Client: How does an antibody grip a surface where acidic side chains lie among hydrophobic patches and exposed loop backbone? The target is a helix-turn-helix domain-containing protein from Enterobacterales.

Target sequence: MSSQNLTEKAVKAAGKSLSEVARRFGFRSTQSVANWVINNQVPSERVLQLCELGCWSVTPHELRPDIYPNPSDGLPEEPLKTNVSAA

Starting Fv: VH: QITLKESGPTLVKPTQTLTLTCSFSGFSLATSRIGVGWIRQPPGKALEWLALIPPLGSPFHTTSLKTRLTISKDTSKNQVVLTMTNMDPVDTATYYCARLVWDRETFSFALDIWGQGTTVTVSS VL: ELVLTQPPSVSAAPGQKVTISCSGSSSKFADRYVSWYQQLPGTAPKLLIYDNNKRESGIPDRFSGSKSGTSATLGITGLQTGDEADYYCGTFDNSLHGFVFGGGTELTVL

Predicted complex (target, then binder):
Amino acid sequence: MSSQNLTEKAVKAAGKSLSEVARRFGFRSTQSVANWVINNQVPSERVLQLCELGCWSVTPHELRPDIYPNPSDGLPEEPLKTNVSAA
Amino acid sequence: QITLKESGPTLVKPTQTLTLTCSFSGFSLATSRIGVGWIRQPPGKALEWLALIPPLGSPFHTTSLKTRLTISKDTSKNQVVLTMTNMDPVDTATYYCARLVWDRETFSFALDIWGQGTTVTVSS
Amino acid sequence: ELVLTQPPSVSAAPGQKVTISCSGSSSKFADRYVSWYQQLPGTAPKLLIYDNNKRESGIPDRFSGSKSGTSATLGITGLQTGDEADYYCGTFDNSLHGFVFGGGTELTVL
């Protein structure tokens, strides 16, 4: 189903209300976050923080494929494997 | 080798503020995209989750203690700091920091490296 | 709020198999991944299993995990006296943005 507003999904995952999400970003009002949802577009500098707040349930690639063209772009790195041998 | 170590006072009086530091060796908080959590364990009791600071620094606190907890990163010192106000004898516990990691295939989380813990006693 | 329930204790003889259960109080646990932690006496917890059934590096294959619906299980075969410890299940709850632990299970090797 391609009619989904992924920005709205990401914002809902990021907080219980527009006010909570705005506070997390340090905004004085909800207007910026509301505009992101209305326009279905998150500013490039806000994508990673929004995804982190939502526990990556929406990825940077899903929100802004023009900036994050590969599915794993912008995701947190997995830890490097620890070699258990004494080397 | 990656290690975490907790430090802070071992004895605190009721109403005082506890400040605990988690120091990292073997990687850099400034360049790493990992989360750090704090967990406590009262003597003989279960693990209790306290707070998370995720890679980009937007902190989260367990609901029951959120007004008492502050968690922050000091990347210049390679440390994460937990502050807990208004300490009470029931807060007597061993406090652990742990590294929060995730699996990019499942989008799930685990605590893969734990510090050795620091025991804090709160008594009058 | 999600609660993970474990039996308070289990026991078995050396060489035997034991299982430890972890039951979630909410249907939302069915879609979550569980991790298991071993806490030897006087030490910090150590990650054994993540993503329900994946062993952390260095963990012997006699430790295993599974999850079906709202119930998860840690299995330990070839039980050794050094396995006496407390065992915790845990999961990350996205709505809380935090970890939830079970109450812990004390394993005794007799």

Consultant: It needs to pair polar groups while covering greasy ones. All structures and outcomes here are computed, not measured. Numbering is sequential along each chain; antibody residues carry VH or VL, and unprefixed ones are the target's. Each trial modifies the template, the best design so far.

Client: What do VH P54N and VH R99I do?

Consultant: They come out far behind in the prediction. In the template, VH P54 rests against E52 and VH R99 against P79. The variant has no reliable pose, so contacts cannot explain the loss.

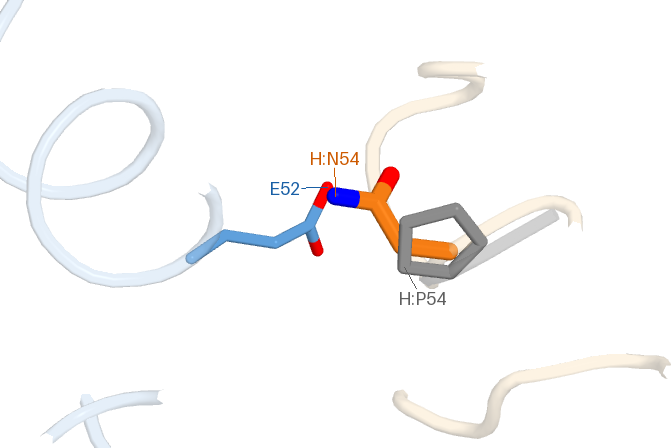
VH P54N overlaid on the template pose near E52, with the old side chain gray, the new orange and target residues blue. These views use one predicted model apiece and draw its polar contacts as dashes; the description keeps to bonds found in a majority of the models.

Client: And VH P54N with VH S58K?

Consultant: That also falls far behind. VH S58 starts with a hydrogen bond to Q49, but the variant's placement is uncertain. The shared VH P54N is a suspect, though neither trial isolates it.

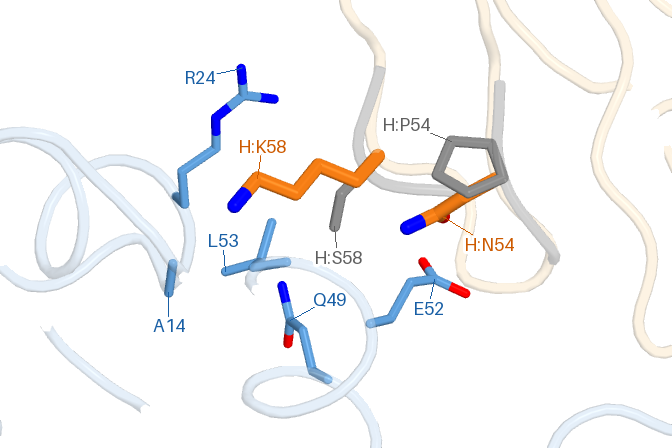
VH S58K and VH P54N overlaid on the template pose near R24, Q49 and E52.

Client: What about VH P55Y with VH W102Y?

Consultant: The pair comes out far ahead and becomes the template. VH P55 only grazes E52, whereas VH Y55 bonds to it through its backbone, lies against W56 and P76, and hydrogen-bonds to G74's backbone. VH Y102 keeps L75 and P76 and adds W56, but loses tryptophan's bond to P76's backbone. The pose shifts, bringing VH R33 against E77. Tyrosine's ring and hydroxyl plausibly suit this mixed surface, though the swaps share the credit.

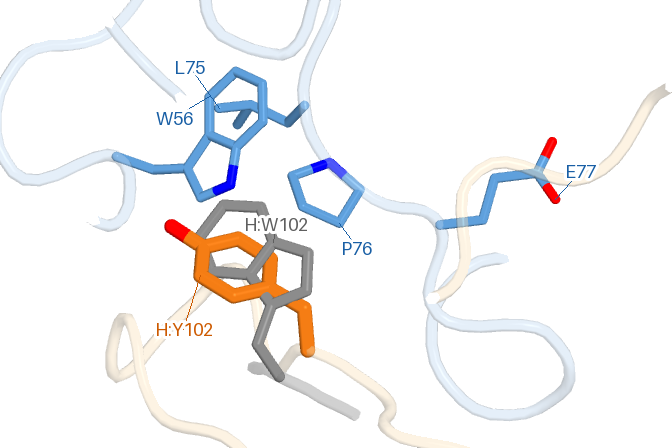
VH W102Y beside W56, L75 and P76.

Client: How do VH R33K and VH L56Y fare?

Consultant: They land far behind. VH R33 touches G74, P76 and E77, with backbone hydrogen bonds to E77; lysine keeps only P76. VH Y56 adds Q49 and W56 to leucine's contacts, while VH Y55 loses W56, G74 and P76. The new ring may displace its neighbour.

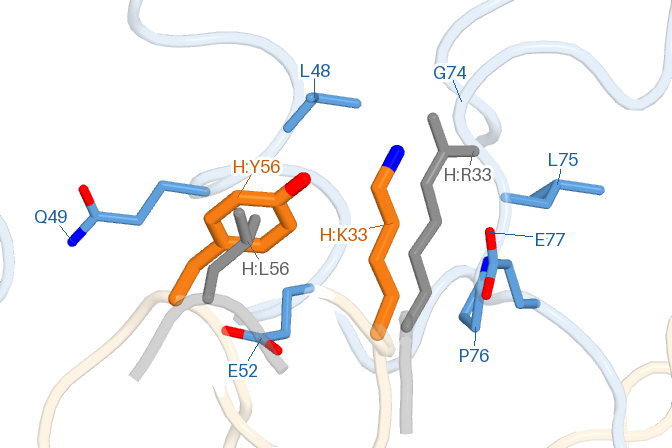
VH L56Y and VH R33K with L48, E52, P76 and E77.

Client: VH R104Q alone?

Consultant: It comes out behind. Glutamine still touches L75 and E78 and bonds to P76, but loses the S72 contact and the backbone hydrogen bond to E78. Arginine's reach and positive charge probably suit this acidic loop better.

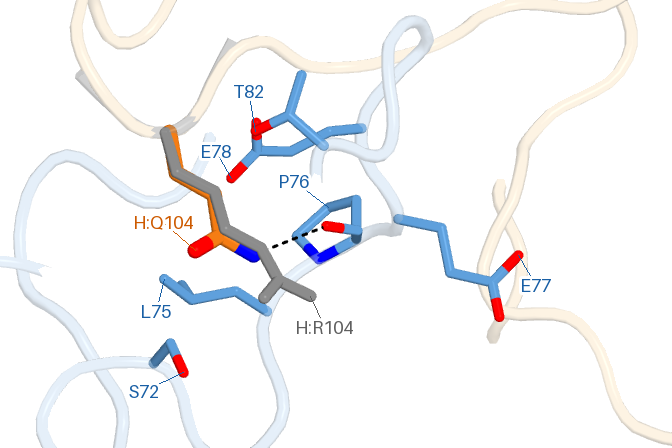
VH R104Q near S72, L75, P76 and E78.

Client: Take VH S32I with VH L56K.

Consultant: The prediction puts them far behind, without a dependable pose. VH S32 merely brushes E77, while VH L56 nestles against L48 and E52. Putting a charge against L48 may be costly, but the swaps are not separated.

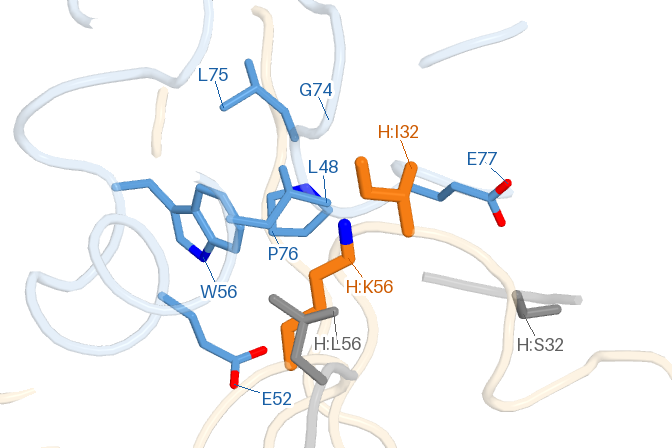
VH L56K and VH S32I overlaid on the template pose near L48, E52 and E77.

Client: What happens with VH P54K?

Consultant: It drops far behind. Proline sits against E52, so lysine might seem a natural partner, yet no trustworthy pose emerges. Perhaps this part of CDR-H2 cannot accommodate a long, charged side chain.

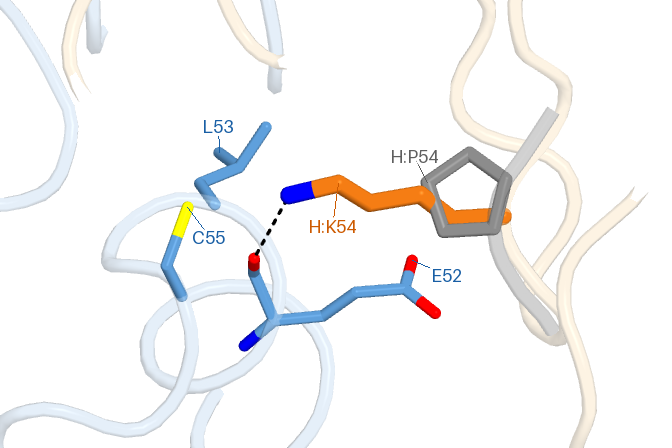
VH P54K near E52, L53 and C55.

Client: And VH F60W?

Consultant: It ends up behind. Both rings lean on R24 and L53, so the contacts leave the difference unexplained.

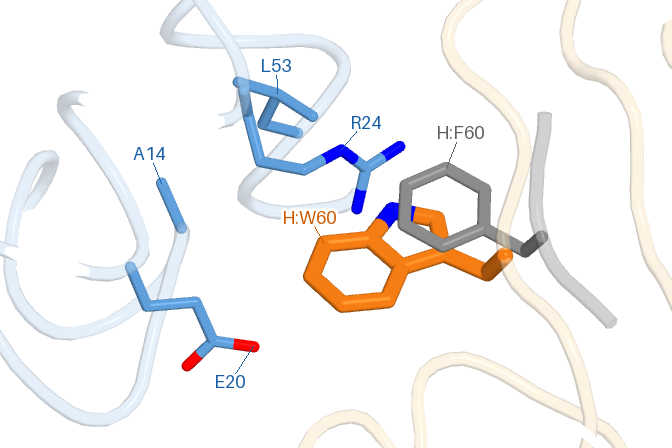
VH F60W beside R24 and L53.

Client: Where does VH R33Y land?

Consultant: Far behind, with no settled pose. Arginine lies along G74, P76 and E77, and a rigid, neutral ring may fit that acidic stretch poorly. Since the earlier lysine variant also loses contacts, shape probably matters as well as charge.

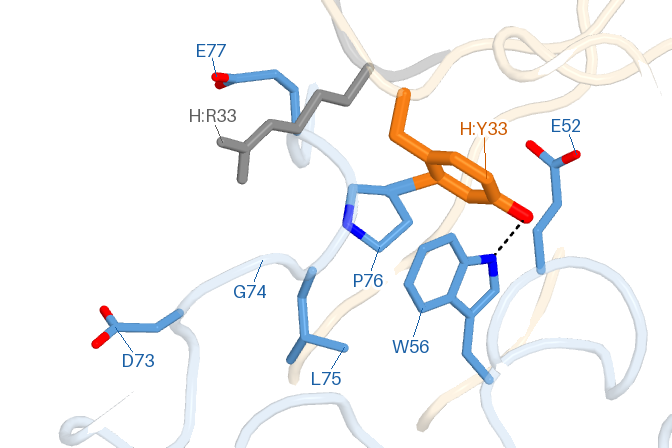
VH R33Y near G74, P76 and E77.

Client: What does VL H97K do?

Consultant: It comes out ahead in the prediction and is carried forward. Histidine touches L53 and C55 and bonds to L53's backbone. Lysine runs past G54 and C55 to bond with A13's backbone, plausibly because its flexible amine can reach a carbonyl near the helix end. VH G57 and VH S58 gain contacts with E52, while VL N94 leaves C55.

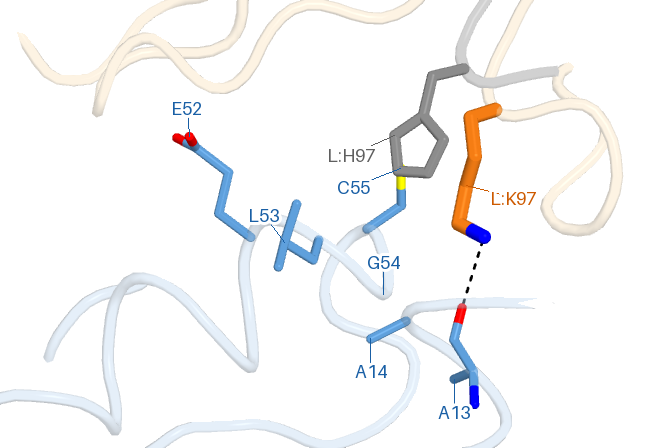
VL H97K with A13, L53, G54 and C55.

Client: How about VH P54G with VH D103Y?

Consultant: This pair moves ahead, giving a new template. Glycine gives up proline's packing against E52 and W56. VH D103 has a salt bridge to K81 but sits near the like-charged E78; tyrosine trades both for contact with P79. Relieved repulsion may help, as may a more flexible CDR-H2, but neither effect is isolated.

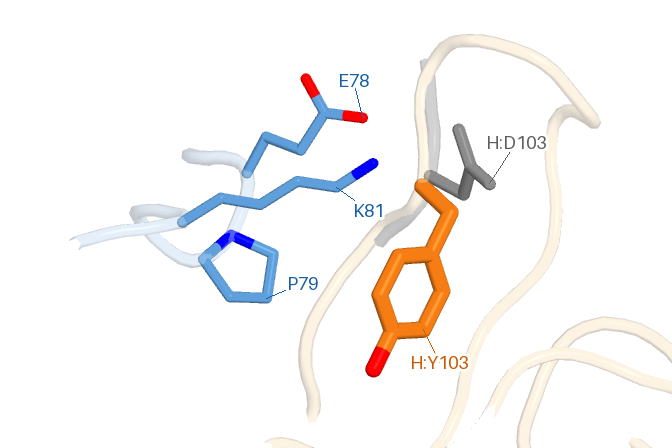
VH D103Y beside E78, P79 and K81.

Client: VH S32K with VH G54H?

Consultant: They finish far behind, and the complex cannot be placed reliably. The template's serine and glycine hardly reach E77 and E52, respectively. Larger polar replacements may disturb the loops.

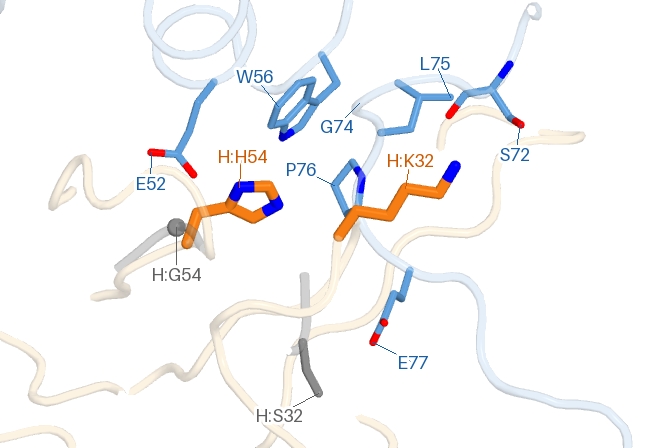
VH S32K and VH G54H overlaid on the template pose near E52 and E77.

Client: And VH Y103R with VL K97Y?

Consultant: That combination comes out behind. VH R103 exchanges P79 packing for a salt bridge to E78. VL Y97 covers L53, G54 and C55 but lacks the bond that the template's lysine now makes to A14's backbone, and VH F60 loses C55. The new contacts apparently do not repay the losses.

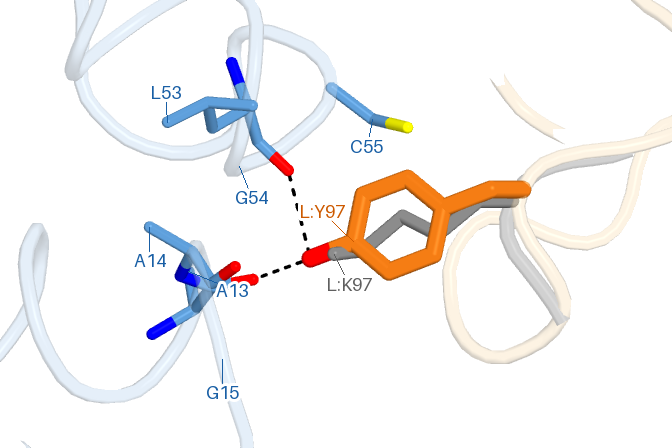
VL K97Y near A13, A14, L53 and C55.

Client: What comes of VH R33Y with VH Y55R?

Consultant: They trail far behind. VH Y33 loses arginine's P76 packing and E77 hydrogen bonds. VH R55 keeps its backbone bond to E52 but none of tyrosine's hold on W56, G74 and P76. Both swaps thus strip contacts from the same target loop.

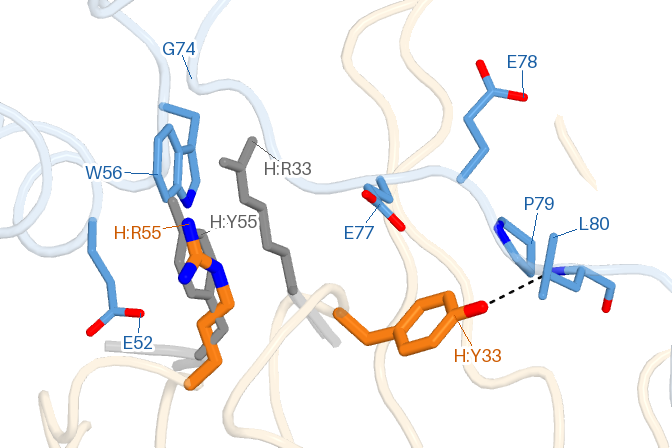
VH R33Y and VH Y55R with E52, W56, G74 and E77.

Client: Consider VH S32G with VL F92I.

Consultant: The prediction places them behind. Serine and glycine alike only skim E77. VL I92 loses phenylalanine's contact with C55, and VL K97 its bond to L53, which suggests, without proving, that the missing ring is responsible.

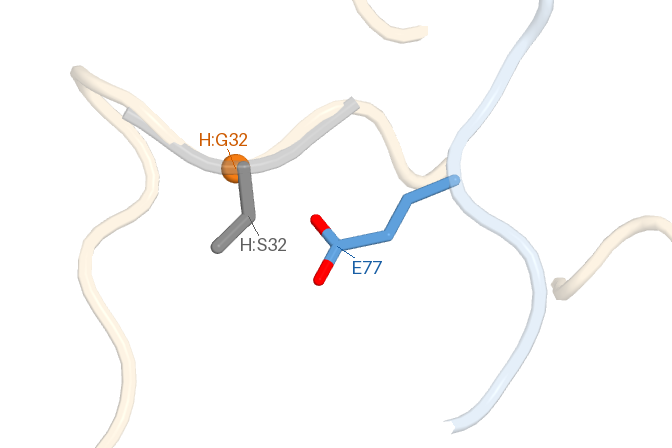
VH S32G beside E77.

Client: And VH G54L with VH Y55E?

Consultant: They come out behind. VH L54 gains packing against E52 and W56, but VH E55 loses W56, G74 and P76, and VH R33 lets go of P76 and its E77 bonds. Glutamate is probably a poor substitute for a ring on this already acidic surface.

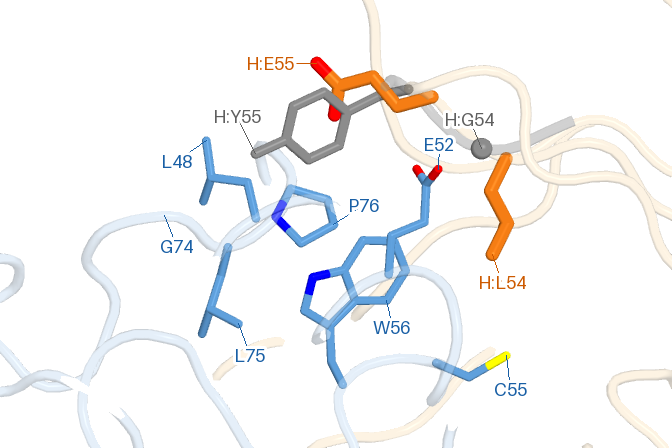
VH Y55E and VH G54L with E52, W56, G74 and P76.

Client: Which design ranks highest overall?

Consultant: The one carrying VH P54G, VH P55Y, VH W102Y, VH D103Y and VL H97K. It comes out far ahead of the start, with a confidently modelled interface.

Its sequence: VH: QITLKESGPTLVKPTQTLTLTCSFSGFSLATSRIGVGWIRQPPGKALEWLALIGYLGSPFHTTSLKTRLTISKDTSKNQVVLTMTNMDPVDTATYYCARLVYYRETFSFALDIWGQGTTVTVSS VL: ELVLTQPPSVSAAPGQKVTISCSGSSSKFADRYVSWYQQLPGTAPKLLIYDNNKRESGIPDRFSGSKSGTSATLGITGLQTGDEADYYCGTFDNSLKGFVFGGGTELTVL

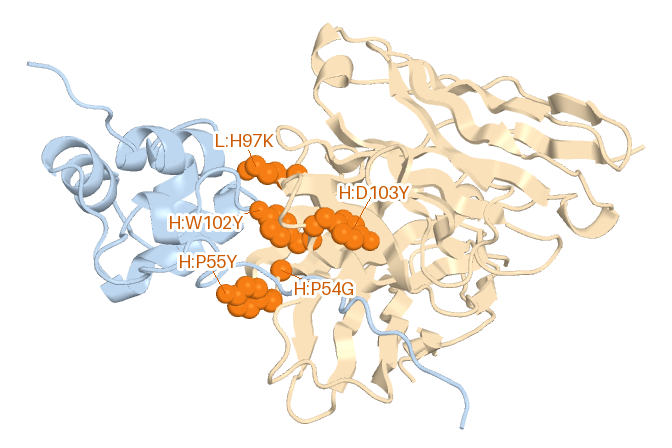
The whole final complex, with the target pale blue, the binder pale orange and side chains that differ from the start as orange spheres.

Client: So what does this target want from a binder?

Consultant: Along the loop from G74 to P79, the predictions favor aromatic packing by VH Y55, VH Y102 and VH Y103, each introduced in a paired swap, with VH R33 and VH R104 meeting E77 and E78. They favor CDR-H2 backbone hydrogen bonds around E52, hydrophobic VH L56 against L48, and the rings of VH F60 and VL F92 around C55. VL K97 supplies a long donor for backbone carbonyls.

They disfavor replacing those arginines, charge at VH 55, and tryptophan at VH 60. At VH 54, glycine or proline looks safest: the leucine variant keeps a pose but falls behind, and every variant with a polar or charged side chain there falls far behind.